The target was a bacterial thiamine pyrophosphate enzyme N-terminal TPP-binding domain-containing protein.

Target sequence: MIEAGQFLDAAKRQGIVFFTGVPCSFLTPLMNAAISDAQTRYVGATSEGEAVAIAAGAWLAGRDTAVMCQNSGLGNAVNPITSLNHPFAIPTLMIVTWRGAPGLTDEPQHELMGRITQPMLDLIGARRLDFPENAADVESCLAQAARLMRETGQPVALIQQGRGGRNTAGGAGSWKTRAFADCRFRCCRCRGTAHRHA

Starting nanobody, numbered sequentially along its chain: QVQLVESGGGLVQAGGSLRLSCTASGRDLDDMVAAWFRQAPGKEREFLATVLLATGISYYMDSVKGRFTISRDKGKNTVYLQMDSLKPEDTAVYYCTAFDGFSGESSYWGQGTQVTVSS

In silico complex, binder last:
């Protein structure tokens, strides 16, 4: 099990401080951590396409960003990824829960999306990385993702397997909210001090 | 360093039109990305639209798509936001920004320009 606060701190060390998405039960602990942290911001969106575009706007305003969604919503994200992120070379970290992953039991409505999640990300030019399975891998994973974002100017996706509900080693969607802690923002002249309410 | 000044705001009736200007100094905007944001009282700053100035490729948020259009005057180093079919909910302070992907430098925020749409 990866603590949401640990993941968030690793993202903050890479300068990723602006989070958006459509709520998903597997990502609620990370969402709550981003809401509670004084140095990060979470903006909920009505659709995955809106979330991607909001993140692109925040990036244009000088913040590195992450978008959180379930794979079933990726279809809604295709337009801004192909029409905004790609041509404008706007990176974002995509944290995508993988419902219907092959070989795992899930609801029938997730079956097809489960099979095409990885090919779909490939087709729209998002680089894929494995979601860290162990707390020890979190820092290096976020550092690699941030490097790819800088090098390619394109989205980088961490695909979280859909084995939710297991504690510890059983579910990448299982998180613990960390106590609020100081973080380092990447210094940027256009960025002010971020304040958040729990 | 790019400095940006927004202008052209004012009071307009619903259904009306207004053109905002964003004039840059310190360098030419030729290859930059220009973007428009707004902030209504008590709300967070909202991204509206962006354009790749070198090619004219643009993207508009759904809330303004079809009503707002970005254009430029290269000779005046100025980007415009043409706002048509204005609604009371478009009332906000409007900000422009420019980003140069090659330098990695963040854009500046000016004081903005107030747009007030009366019903």

All structures and binding outcomes here are computed predictions, and none was measured.

The first mutant carried S106W in CDR3, and its predicted grip on the target was looser than before. The binder's Ser106 had only grazed target Gly62. Tryptophan lay against the target's Glu50 and Ile54 and hydrogen-bonded to Glu50, but with the nanobody docked differently, so these contacts were not simple additions to the original interface. The starting design remained the incumbent.

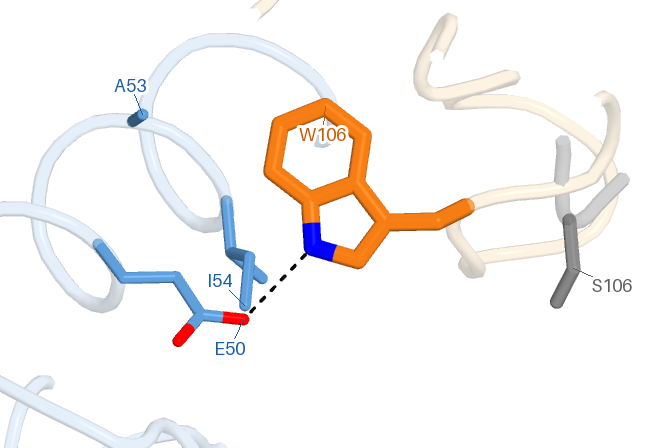
S106W near target Glu50, Ala53 and Ile54, with the old binder laid onto the new pose (old side chain gray, new one orange, target residues blue). Throughout, dashed lines are the polar contacts of just the one model drawn; a bond that most other predictions lack is treated as absent in the text.

Relative to the incumbent, F99R in CDR3 was predicted to bind better. Phenylalanine had rested on target Trp59. Arginine kept that contact, reached target Leu60 and donated a hydrogen bond to the Trp59 backbone, suggesting that the site suited a long aliphatic stem with a polar tip. The pose shifted, and binder Glu44 lost its packing against target Arg41. F99R was carried forward.

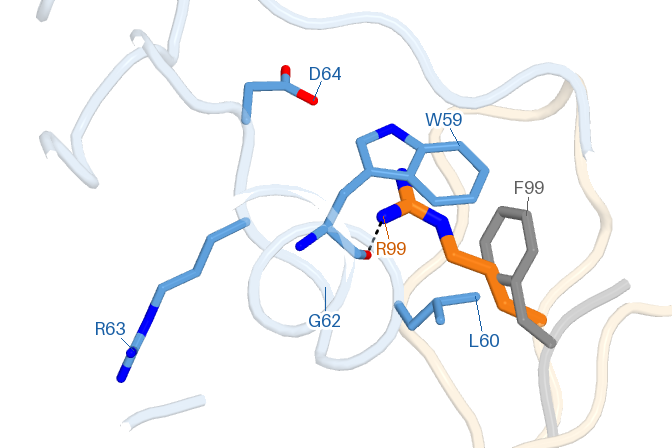
F99R beside target Trp59, Leu60, Gly62, Arg63 and Asp64.

Together, I57L in CDR2 and G101K in CDR3 seemed to leave the modelled affinity higher. Isoleucine had touched target Phe88, and leucine covered Pro87 as well. Glycine had scarcely reached the target's Trp59 and Ala89, whereas lysine supplied a side chain to lay against Ala89. The binder's Ala35 and Phe37 also met target Leu60, while its Tyr59 traded target Ala53 and Pro80 for Phe88. Fuller coverage around Phe88 may explain the gain, though neither change was tested alone. Both were kept.

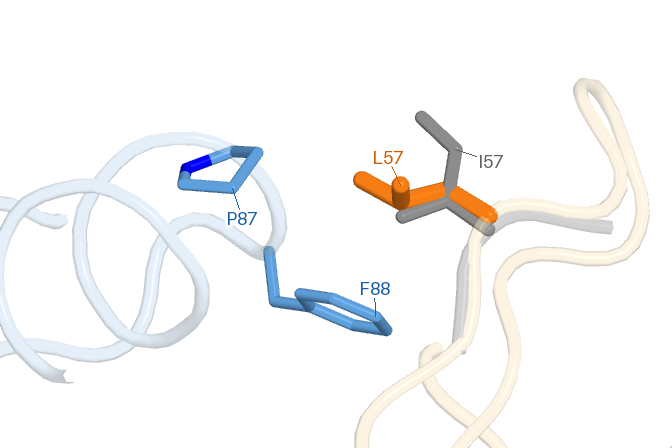
I57L beside target Pro87 and Phe88.

Benchmarked against the incumbent, the CDR2 mutant with L52W and Y59V ranked far lower for predicted binding. Tryptophan added target Pro87 to the Phe88 contact that leucine had made. Valine retained tyrosine's contacts with target Leu84 and Phe88 but fell short of Ser83. Elsewhere, binder Met61 left target Ala53, and binder Phe102 left target Thr152 and Gly153. Either the extra bulk at 52 or the missing ring at 59 could have been responsible, and both changes were dropped.

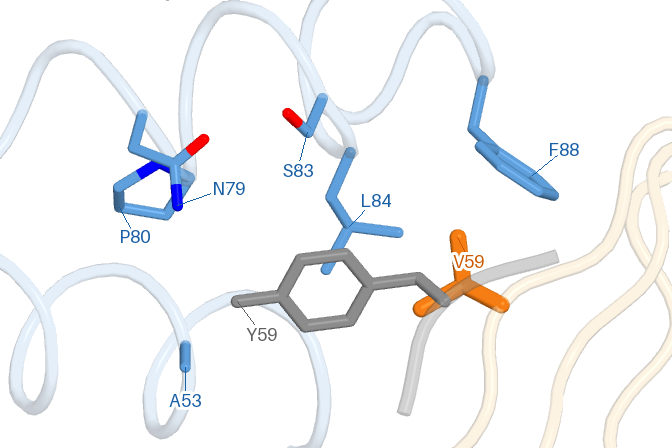
Y59V among target Ala53, Asn79, Pro80, Ser83, Leu84 and Phe88.

With T50F in CDR2, the computed grip was far looser than before. Threonine had sat against the target's Leu60 and Phe88, and phenylalanine extended to Leu84 and Ile90 too. However, binder Phe37 lost target Leu60 and Ala61, and binder Arg99 lost a hydrogen bond to the backbone of target Arg63. The ring matched its hydrophobic surroundings but was probably too large to fit without displacing its neighbours. Threonine stayed.

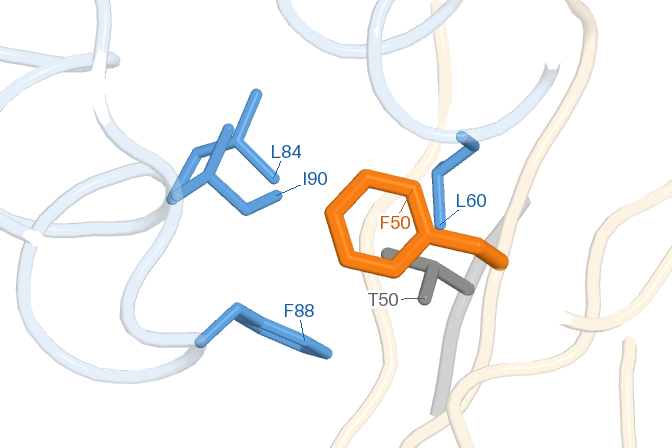
T50F among target Leu60, Leu84, Phe88 and Ile90.

The mutant combining S58A in CDR2 with R99K was expected to bind about as well as the incumbent. Serine and alanine alike only brushed target Phe88. In the incumbent, Arg99 had hydrogen-bonded to the target backbone at Trp59 and Arg63 and formed a salt bridge with Asp64, while lysine simply lay along target Trp59 and Leu60. Those polar links therefore looked dispensable in this setting. Neither change was adopted.

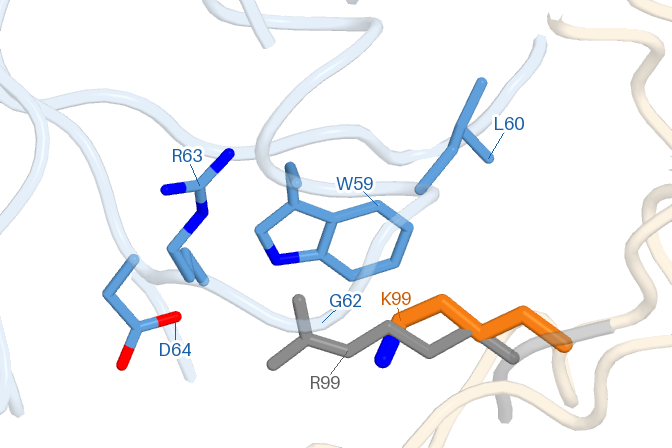
R99K beside target Trp59, Leu60, Gly62, Arg63 and Asp64.

D100L and S107F, both in CDR3, appeared to leave predicted affinity about where it was. Position 100 hardly met target Trp59 with either side chain. Serine at 107 had hydrogen-bonded to the target backbone at Leu60 and Gly62; phenylalanine gave up those bonds and lay across Ala61 and Gly62. Binder Arg99 lost its salt bridge, while binder Lys101 gained target Phe88. New packing may have offset lost polar contacts, and the incumbent stood.

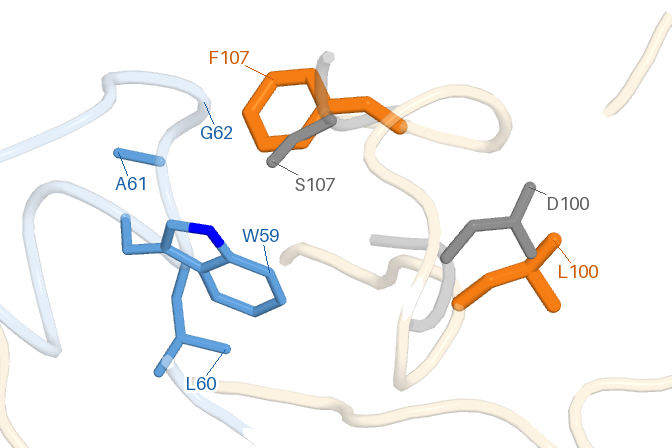
S107F and D100L with target Trp59, Leu60, Ala61 and Gly62.

Set against the incumbent, the CDR3 mutant with D100N and F102K ranked about equally for predicted binding. Asparagine, like aspartate, stayed at the fringe of target Trp59. Phenylalanine had leaned on the target's Ala89, Thr152 and Gly153, but lysine found no lasting partner, which suggested that the ring's contacts were worth little. The pair was not retained.

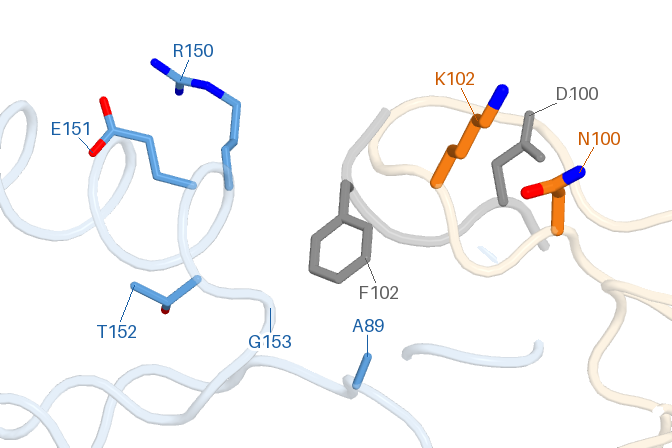
F102K and D100N with target Ala89, Arg150, Glu151, Thr152 and Gly153.

A35Q in CDR1, paired with F102I, gave a far looser modelled grip. Glutamine touched target Leu60 as alanine had, but the binder's Val33 and Phe37 both lost hold of that leucine. Isoleucine at 102 kept none of phenylalanine's contacts. Since a similar loss had been tolerated with lysine, suspicion fell on the larger, polar glutamine entering a hydrophobic cluster, although its effect was not isolated. The mutant was discarded.

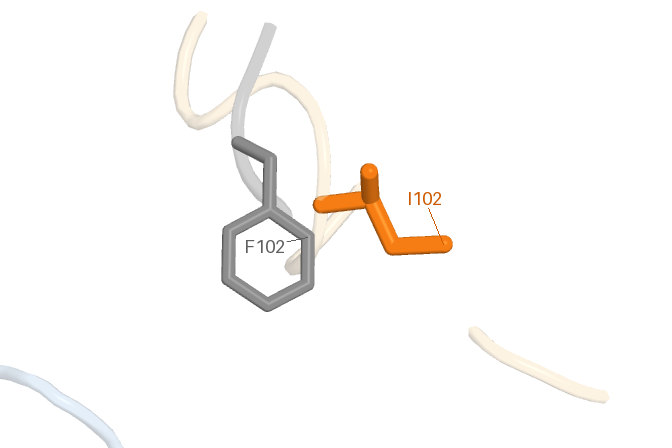
F102I, with the old binder laid onto the new pose and no target residue near enough to draw.

Relative to the incumbent, L52I with Y59W was predicted to bind about the same. Isoleucine took over leucine's contact with target Phe88. Tryptophan covered the target's Ser83, Leu84 and Phe88, as tyrosine had, and added Pro80. Binder Phe102 again left target Thr152 and Gly153, without evident cost. Unlike the earlier pair at these positions, this one preserved a medium aliphatic residue and an aromatic ring, perhaps explaining the tolerance. The incumbent was unchanged.

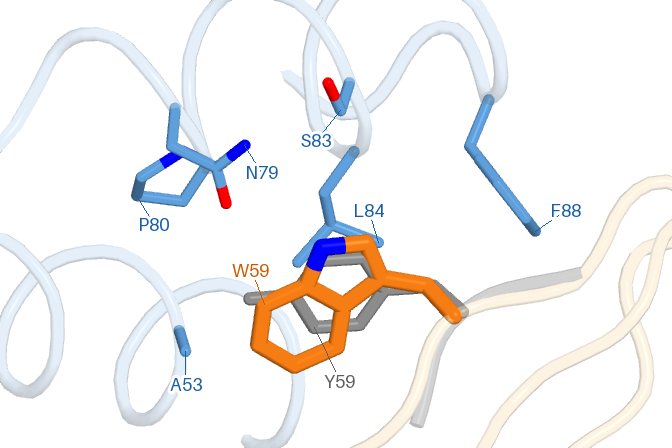
Y59W among target Ala53, Asn79, Pro80, Ser83, Leu84 and Phe88.

A35L and L57F together seemed to leave computed affinity far lower. Position 35 still met target Leu60, and phenylalanine at 57 added target Ser83 to Pro87 and Phe88. Yet the pose moved, separating binder Phe37 from target Leu60 and binder Tyr59 from target Phe88. Both polar and nonpolar enlargements of Ala35 had now accompanied large losses, pointing to limited room there, though the ring at 57 may have contributed. Neither change was kept.

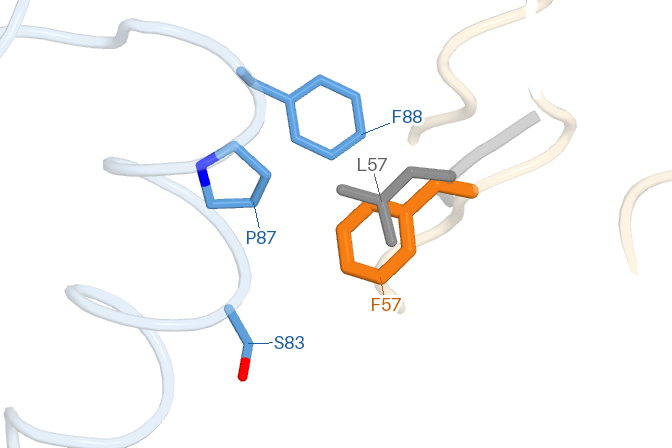
L57F beside target Ser83, Pro87 and Phe88.

Benchmarked against the incumbent, the mutant with V33I in CDR1 and S107T ranked higher for predicted binding. Isoleucine kept valine's contacts with target Leu60 and Phe88. Threonine, like serine, touched target Ala61 and hydrogen-bonded to the backbone at Leu60 and Gly62. Among other adjustments, binder Lys101 gained a hydrogen bond to the backbone of target Pro87, and binder Tyr59 exchanged target Phe88 for Pro80. Each change added just one carbon, possibly improving the fit while preserving its chemistry. The pair passed together into the new incumbent.

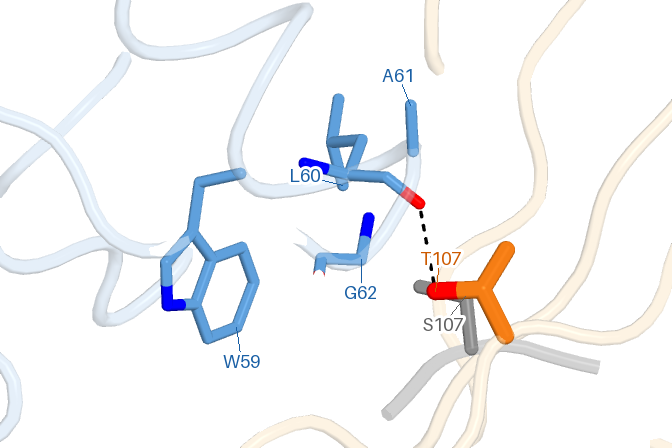
S107T beside target Trp59, Leu60, Ala61 and Gly62.

With R99K and K101R, the expected grip was about as tight as before. Lysine at 99 still lay on target Trp59 and Leu60, without arginine's backbone hydrogen bond. Arginine at 101 preserved the bond to target Pro87 but lost lysine's packing on Phe88 and Ala89. The lost contacts did not explain the even result, but either long, basic residue apparently served. The incumbent stayed.

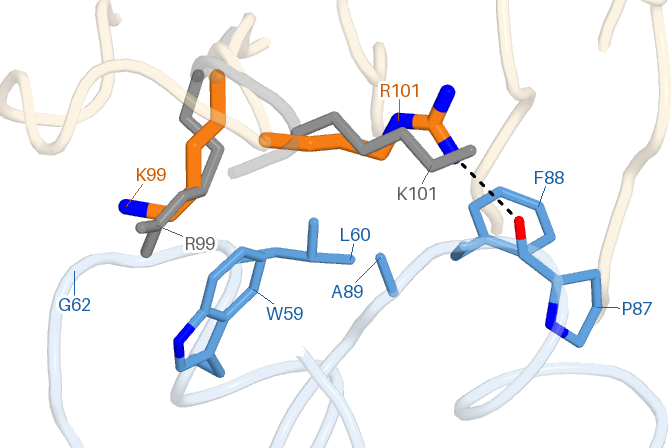
K101R and R99K with target Trp59, Leu60, Gly62, Pro87, Phe88 and Ala89.

Compared with the incumbent, Y59G with R99Y was predicted to bind far worse. The binder's Tyr59 had covered target Pro80, Ser83 and Leu84, and its Arg99 had engaged target Trp59 and Leu60. The mutant could not be placed reliably, so no new contacts could be assigned. Removing the ring at 59 plausibly hurt, but so might restoring an aromatic residue at 99. Both changes were rejected.

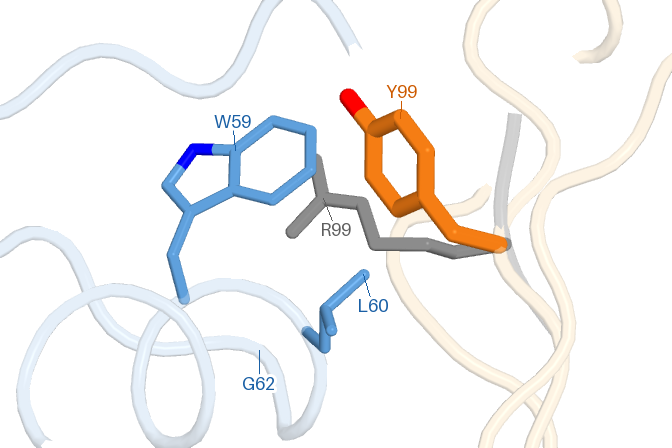
R99Y near target Trp59, Leu60 and Gly62, with the mutant laid onto the earlier design's pose.

D100F and F102Y appeared to leave modelled affinity essentially where it was. Phenylalanine at 100 only skimmed target Trp59, as aspartate had. In this incumbent Phe102 touched just target Ala89, and tyrosine extended to Thr152 and Gly153. Gaining those contacts seemed to matter as little as losing them had, and the pair was not adopted.

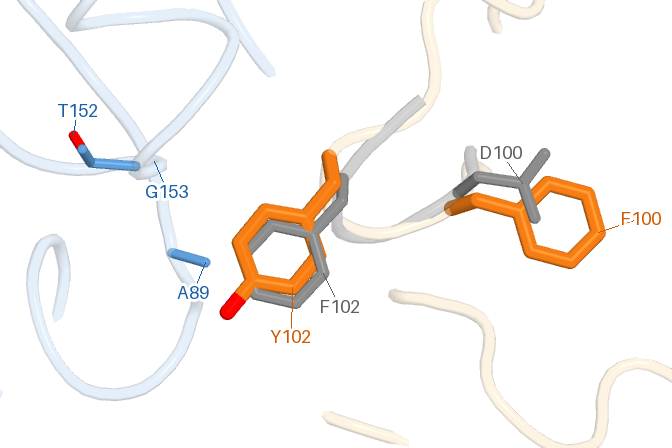
F102Y and D100F with target Ala89, Thr152 and Gly153.

The best design overall carried V33I, I57L, F99R, G101K and S107T. It ranked far above the starting nanobody for predicted binding, and its interface was modelled with confidence.

Final sequence: QVQLVESGGGLVQAGGSLRLSCTASGRDLDDMIAAWFRQAPGKEREFLATVLLATGLSYYMDSVKGRFTISRDKGKNTVYLQMDSLKPEDTAVYYCTARDKFSGESTYWGQGTQVTVSS

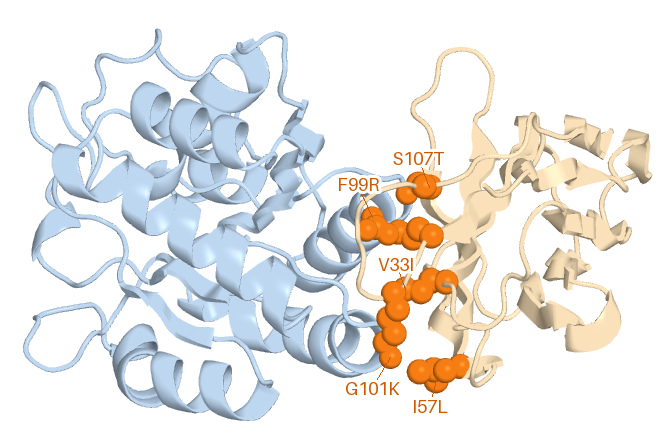
The whole final complex, with the target pale blue, the binder pale orange and side chains that differ from the start as orange spheres.

The predictions favored a closely fitted hydrophobic surface around the target's Leu60 and Phe88. The binder's Ile33 and Thr50 spanned both, while its Leu52 and Leu57 supplied medium aliphatic side chains at Phe88. Its framework aromatics Phe37, Phe47 and Trp109 covered target Gly57, Leu60 and Ala61, its Met61 met target Ala53, and its Glu44 paired with target Arg41, though none of these was varied.

Around that core, the favored binder had an aromatic ring at 59, long basic residues at 99 and 101, and threonine at 107 within hydrogen-bonding reach of the target backbone. Positions 100 and 102 tolerated varied chemistry without predicted gain. The predictions argued against large rings at 50 and 106 and, less directly because the changes came in pairs, against enlarging Ala35, shrinking Tyr59 or placing aromatics at 52 and 57. Added bulk often made new contacts, but tended to lower predicted binding when it disturbed the existing core.